The starting design is a 66-residue minibinder whose three helices lie against a DUF3299 domain-containing protein from Flavobacteriales.

Target sequence: MTSVGEVSVVEDELVELTWQVLSDVEFTDVYLEELDAYYWMPEFGPQVIGAEGKEFFITGYMIPVDVDEDFYVLSRYPFANCFFCGGAGPESVIDLRFPDKSERTYQTDDRLTFRGKLRLNADDVYQMNYILEGAVEYTP

Starting binder sequence: RRLAALRRFRRFAERAGVQGPALEGFLRRQEREAERKGDEIDEEELRRIRVALFQLFLQAAWEQNQ

Predicted structure:
């Protein structure tokens, strides 16, 4: 059976979540007694609020923070080369929450794309500001 | 499990060349807690501690580049 062309209505492509959209946030430096430290408290802008709870794909640099505890972060900027010269901050990282423990070996600064659901956090200092729930590798 | 995760995070921060008093203070408090109350910790509490460590790590790294 030969396909002569695809009907134009297949709408299964995910929208890209860009780091530019994720930078629509302002931070206030707030002292938290429970940590005895200052903390960046976010005030999310309308682009970020509009994205919350939706599924996207995002490309960034892999940081395996603690493989044994399944803690991985995706970064806007490479970690090994001048991570902080590019203006890295809490808006430039996202917590990758895999549905199952990963069996892949990731290297720091692997450039990878993941799909998942965006969750925002402004109020819990024990969570990152951006979380990608159900994250799985994706080829756009 | 808690002490092992804390040691791994110390190595992570050392490899990145990042240190700071808030990060070190939180690490030491967690280590003292493990010594006082034992190393047992539920999975959710450990995850929350690791995220807090990473956030303090980011702030320490930012301060080093100012």
């Amino acid at each position: 059976m030969t396909s002569v062309g695809e009907v134009s209505v297949v709408e299964d492509e995910l929208v890209e979540l860009t780091w530019q959209v994720l930078s629509d946030v302002e931070f206030t430096d707030v002292y938290l007694e429970e940590l005895d430290a200052y903390y960046w408290m976010p005030e999310f802008g309308p682009q970020v609020i509009g994205a919350e709870g939706k599924e996207f794909f995002i490309t960034g640099y892999m940081i395996p923070v603690d493989v044994d505890e399944d803690f991985y972060v995706l970064s806007r900027y490479p970690f090994a080369n001048c991570f902080f010269c590019g203006g890295a901050g809490p808006e430039s990282v996202i917590d990758l929450r895999f549905p199952d423990k990963s069996e892949r070996t990731y290297q720091t600064d692997d450039r990878l794309t993941f799909r998942g659901k965006l969750r925002l956090n402004a109020d819990d200092v024990y969570q990152m500001n951006y979380i990608l729930e159900g994250a799985v590798e994706y080829t756009p | 499990r808690r002490l092992a995760a804390l040691r791994r995070f110390r190595r992570f921060a050392e490899r990145a060349g990042v240190q700071g008093p808030a990060l070190e203070g939180f690490l030491r408090r967690q280590e003292r807690e493990a010594e006082r109350k034992g190393d047992e910790i539920d999975e959710e509490e450990l995850r929350r501690i690791r995220v807090a460590l990473f956030q303090l790590f980011l702030q320490a790294a930012w301060e080093q580049n100012q």

All structures and binding effects described here are computed, not measured.

Helix 3 of the binder makes most of the contacts, setting V51, F54, L58 and W62 against a largely aromatic target surface that includes W40, F71, F83, F84 and Y126. Helix 1 brings F12 to the target's I63, V65 and F79, and R8 to its acidic D66, D68 and E69. Helix 2 touches the target's L35. Each mutant is compared with the parent sequence, meaning the best design up to that point.

## R8K and N65V

What happens when the binder takes R8K in helix 1 and N65V in helix 3? Predicted binding is reduced. K8 keeps salt bridges to the target's D66 and D68 but loses the one to E69, while V65 touches target F84 as the asparagine did. The binder's F9 and F12 also lose contact with target V65. A looser helix 1 may be responsible, though the paired substitutions cannot be separated here.

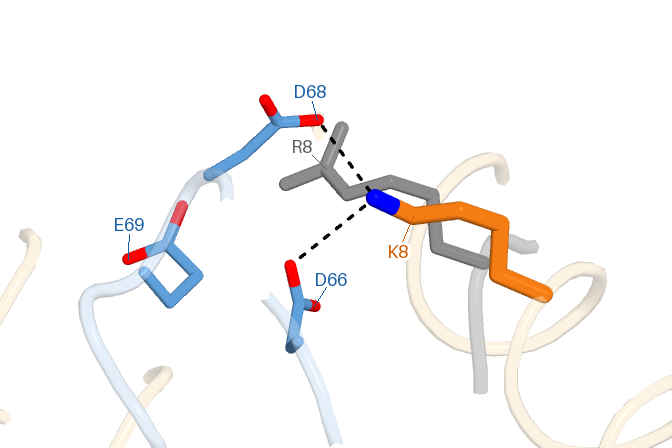
R8K is shown with target D66, D68 and E69, the old side chain in gray, the new one in orange and target residues in blue. Each close-up shows one of several predicted models, with close polar atoms joined by dashes; the text follows the consensus of the predictions, so the two can differ.

## W62L

Can leucine stand in for tryptophan in helix 3, as W62L? The mutant is far inferior by the score. In the parent sequence, W62 rests against the target's W40; with leucine, the binder cannot be placed reliably. The broad indole ring probably offers a packing surface that a smaller side chain cannot match.

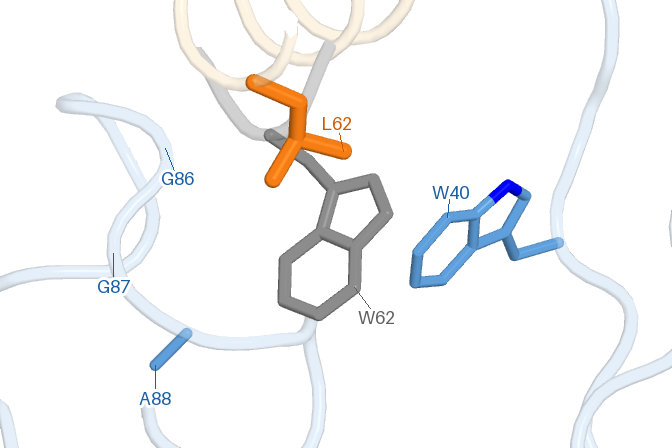
W62L is shown with target W40, G86, G87 and A88.

## R48M and A52W

How does helix 3 respond to R48M together with A52W? Predicted binding is greatly reduced. Originally R48 pairs with the target's D124, and both positions touch its Y126. The mutant yields no dependable bound structure, so any explanation is tentative: tryptophan may be too bulky for the space alanine occupies, and methionine cannot form the salt bridge.

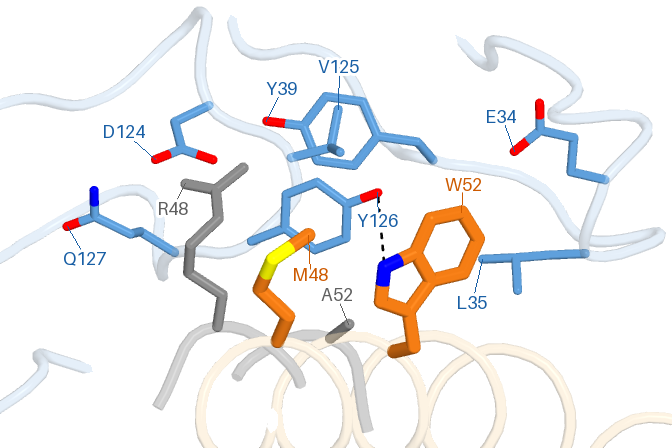
A52W and R48M appear with target residues including L35, Y39, D124 and Y126.

## F54L and L58D

What follows from F54L and L58D, a turn apart on helix 3? The result is far inferior by the score. F54 had nestled among the target's V65, F71, V73 and M128, with L58 against its F83 and F84. Now the binder shifts, L54 meeting F71 and F84, and D58 only F83. Both the missing ring and a charge on a hydrophobic surface are plausible costs.

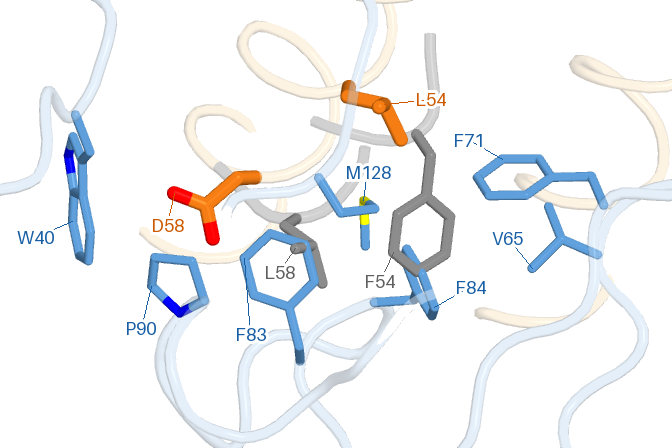
F54L and L58D appear with target residues including V65, F71, F83, F84 and M128.

## F26Y and Q59R

How does the binder fare with F26Y in helix 2 and Q59R in helix 3? Predicted binding is improved, and this mutant becomes the parent sequence. Y26 keeps the phenylalanine's contact with target L35. Where Q59 hydrogen-bonded to the backbone of target Y38, R59 lies along Y38 and W40 and forms a salt bridge with target D29. Arginine's long chain and charged tip seem well suited to aromatic rings beside an acid, although F26Y may also contribute.

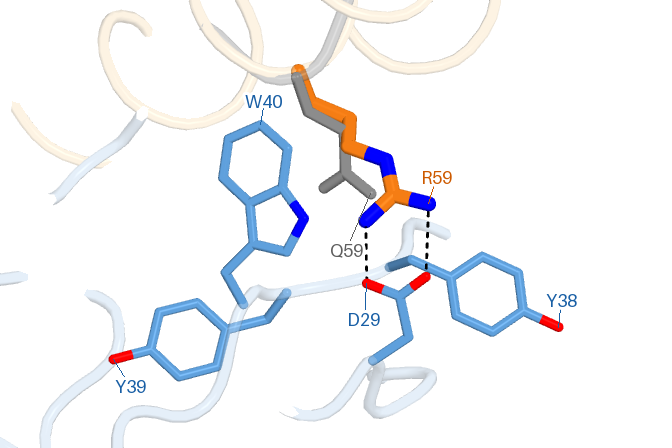
Q59R is shown with target D29, Y38, Y39 and W40.

## R1E

Does reversing the charge at the binder's N-terminus with R1E matter? Predicted binding is essentially unchanged, and the parent sequence stays. R1 forms a salt bridge with target E69, whereas E1 finds no lasting partner. An ion pair at a chain end, which is often mobile and exposed to water, may be worth little.

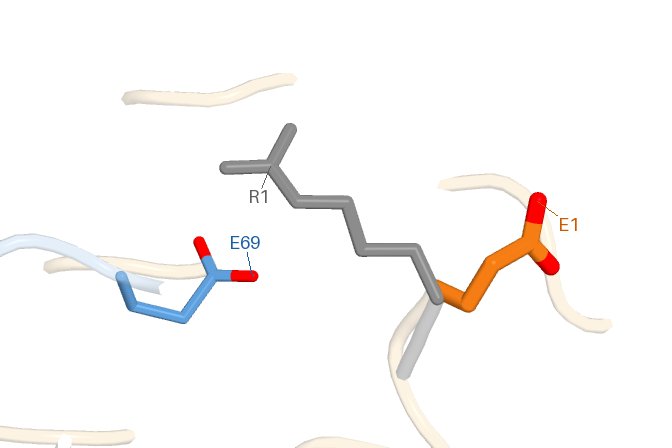
R1E is shown with target E69.

## R29I and R59V

What if two binder arginines turn hydrophobic, through R29I in helix 2 and R59V in helix 3? Predicted binding is sharply reduced. I29 loses the hydrogen bond to the backbone of target L35. V59 still touches the target's W40 but no longer its D29 or Y38. These short, branched side chains lack arginine's reach and polar tip, which could matter at either site.

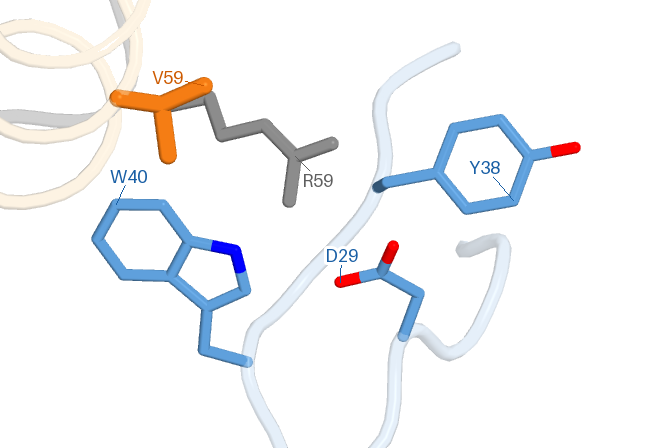
R59V is shown with target D29, Y38 and W40.

## E40D

What does E40D do in the loop before the binder's helix 3? The mutant is about level by the score and is not kept. Neither glutamate nor aspartate makes steady contact with the target, so shortening the side chain while preserving its charge presumably leaves the interface undisturbed.

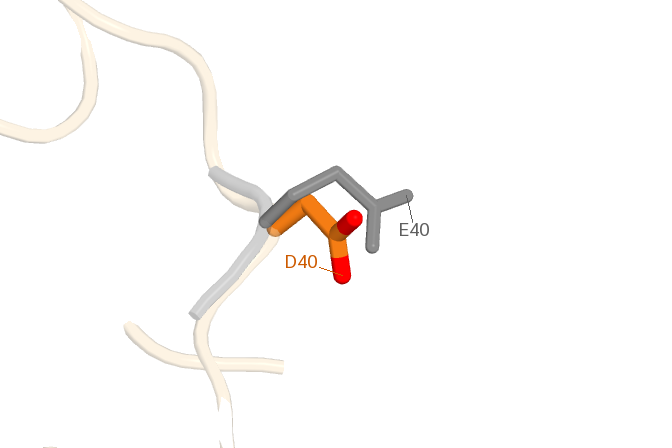
E40D is shown with no target residue near enough to draw.

## L58F and W62K

How do L58F and W62K work out together in helix 3? A large reduction in predicted binding follows. F58 keeps leucine's contact with target F83 and also reaches W40, which K62 still touches, while the binder's N65 parts from target F84. These contacts do not explain so large a loss. Given W62L, removal of the tryptophan is a likely cause, though crowding by F58 is possible too.

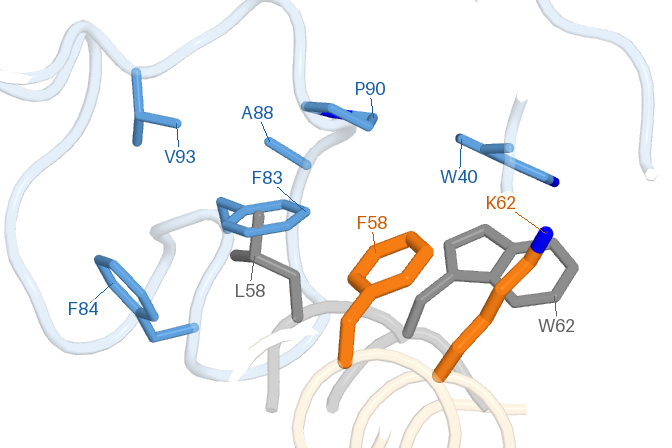
L58F and W62K appear with target residues including W40, F83 and F84.

## L46R and R59Y

What comes of combining L46R and R59Y in helix 3? Predicted binding is about the same, so neither is carried forward. R46 turns a packing contact with target E69 into a salt bridge, while the binder's R1 and R48 lose theirs to target E69 and D124. Y59 stays against the target's Y38 and W40 and replaces the salt bridge to D29 with a hydrogen bond. Tyrosine may do much of arginine's job, unless the two substitutions offset each other.

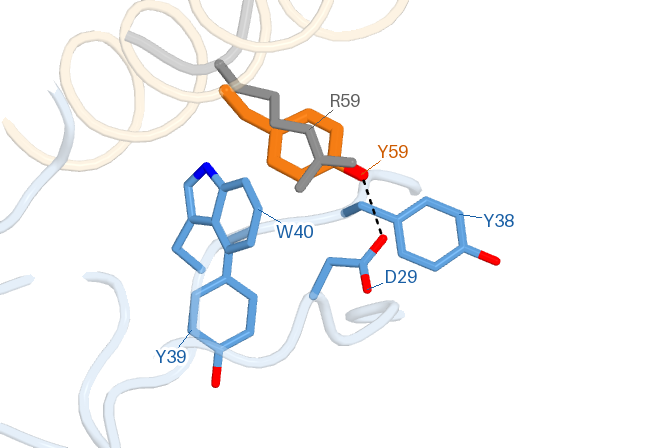
R59Y is shown with target D29, Y38, Y39 and W40.

## A13V and N65R

Do A13V in helix 1 and N65R in helix 3 make a difference? By the score there is little to choose, and the parent sequence stands. Binder position 13 has no persistent target contact with either side chain. R65 retains asparagine's contact with target F84 and extends to C85, so an added contact need not bring a predicted gain.

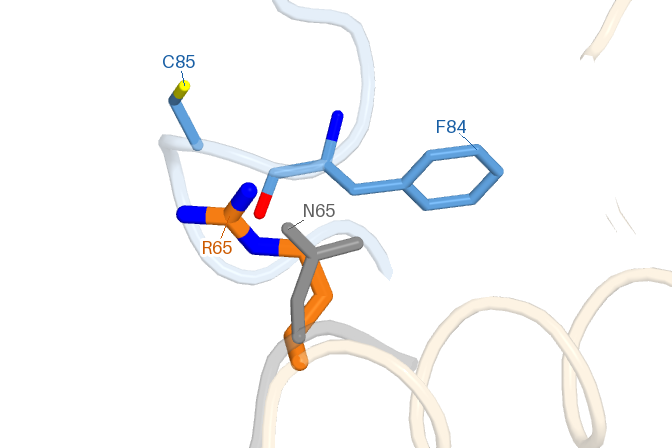
N65R is shown with target F84 and C85.

## R59A

What is the effect of R59A alone in helix 3? Predicted binding is reduced. Alanine gives up both the salt bridge to target D29 and the packing against Y38 and W40. With no other substitution present, this is direct evidence that the arginine side chain contributes in the model.

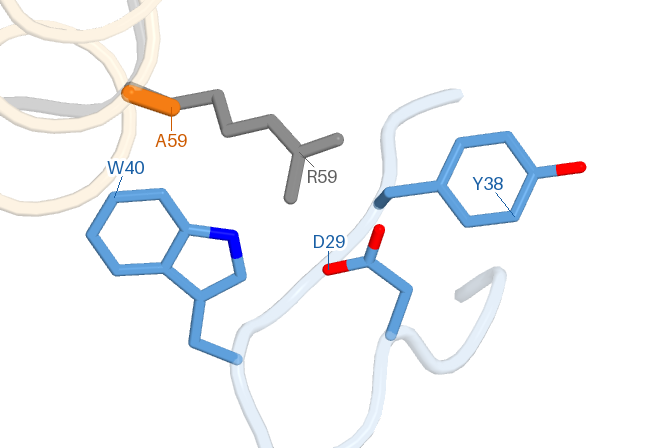
R59A is shown with target D29, Y38 and W40.

## R8K

How does the charge-preserving R8K behave on its own in helix 1? It is inferior by the score. R8 lies against the target's D66 and D68 and forms salt bridges with both and with E69, whereas K8 pairs only with D68. Arginine's wide guanidinium group probably spans this acidic cluster better than lysine's amine. R8K could therefore account for the earlier loss alongside N65V.

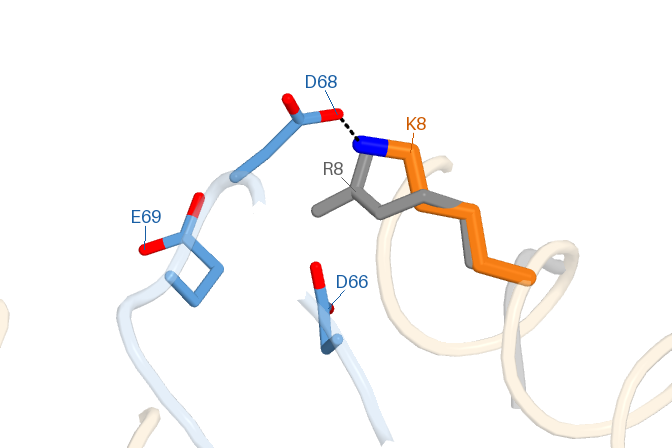
R8K is shown with target D66, D68 and E69.

## R1K

And the same exchange at the binder's N-terminus, R1K? Predicted binding is effectively unchanged, and R1 stays. Lysine does not hold the salt bridge to target E69. Since glutamate gives a similar result, that interaction appears dispensable.

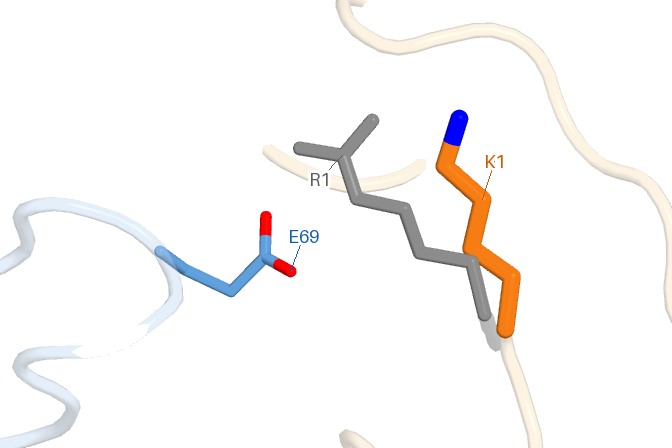
R1K is shown with target E69.

## R59V

What does R59V do in helix 3 when R29 is left in place? It reduces predicted binding. Valine keeps contact with target W40 but loses D29 and Y38, suggesting that touching W40 is not enough. The loss is smaller than for R29I with R59V, which implies that R29I carries its own cost in that pair.

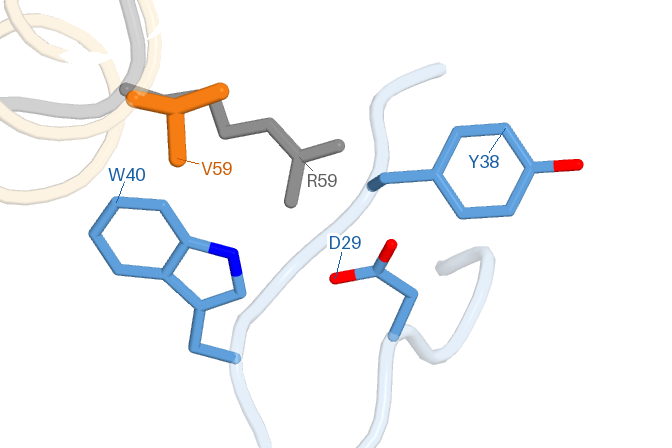
R59V is shown with target D29, Y38 and W40.

## R29Y and L56W

Where do two new aromatic rings, R29Y in helix 2 and L56W in helix 3, leave the binder? It is inferior to the parent sequence by the score. L56 only grazes target A37, while W56 settles against L35, A37 and Y39. Y29, however, loses arginine's hydrogen bond to the backbone of target L35. That loss may outweigh the added packing, consistent with R29I, but W56 could also be unfavorable.

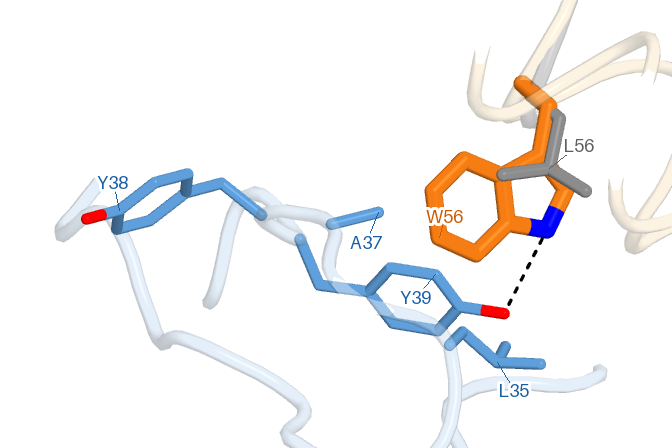
L56W is shown with target L35, A37, Y38 and Y39.

## R50L

What happens when R50L removes a charge from helix 3? Predicted binding is improved, and the substitution is kept. R50 touches the target's E69 and F71 and hydrogen-bonds to the E69 backbone. Leucine gives up that bond, keeps both neighbors and adds target D66. The binder's R47 now reaches target F71 and the D70 backbone, and its R29 bonds to the backbone of target E34. A compact hydrophobic side chain may fit better beside F71 and let nearby residues settle.

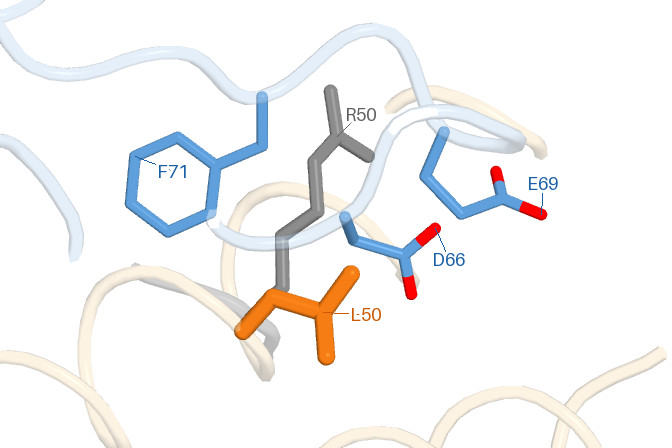
R50L is shown with target D66, E69 and F71.

## What this target wants

The best design carries F26Y, R50L and Q59R. It is far superior to the start by the score, and its interface is predicted with confidence.

Final binder sequence: RRLAALRRFRRFAERAGVQGPALEGYLRRQEREAERKGDEIDEEELRRILVALFQLFLRAAWEQNQ

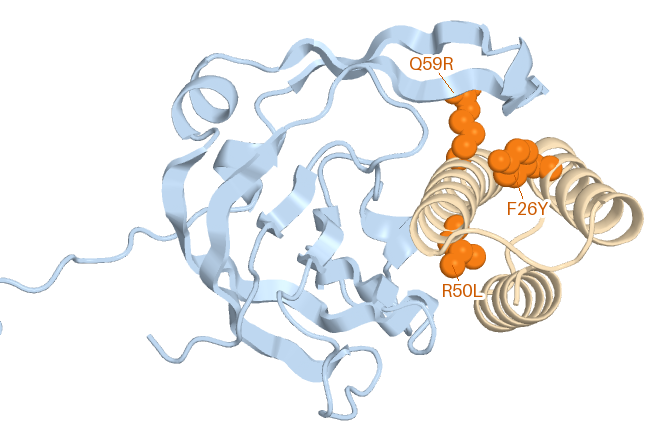
The final complex is shown with the target in pale blue, the binder in pale orange and the side chains changed by F26Y, R50L and Q59R as orange spheres.

The predictions favor a hydrophobic face on helix 3, with tryptophan at 62 against target W40 and leucine at 50 beside target F71. They also support keeping F54 and L58 on the target's nonpolar surface, although neither is tested alone.

Around that face, they favor long side chains with polar tips: arginine at 8 for the target's D66, D68 and E69, arginine at 59 for its D29, Y38 and W40, and probably arginine at 29 for its backbone at E34 and L35. Tyrosine may also serve at 59. Binder positions 1 and 40 tolerate the substitutions tried.

The predictions disfavor replacing W62 with a smaller residue, lysine at 8, and small nonpolar residues at 59. On evidence from paired substitutions only, bulk at 52 and an acid at 58 are also best avoided.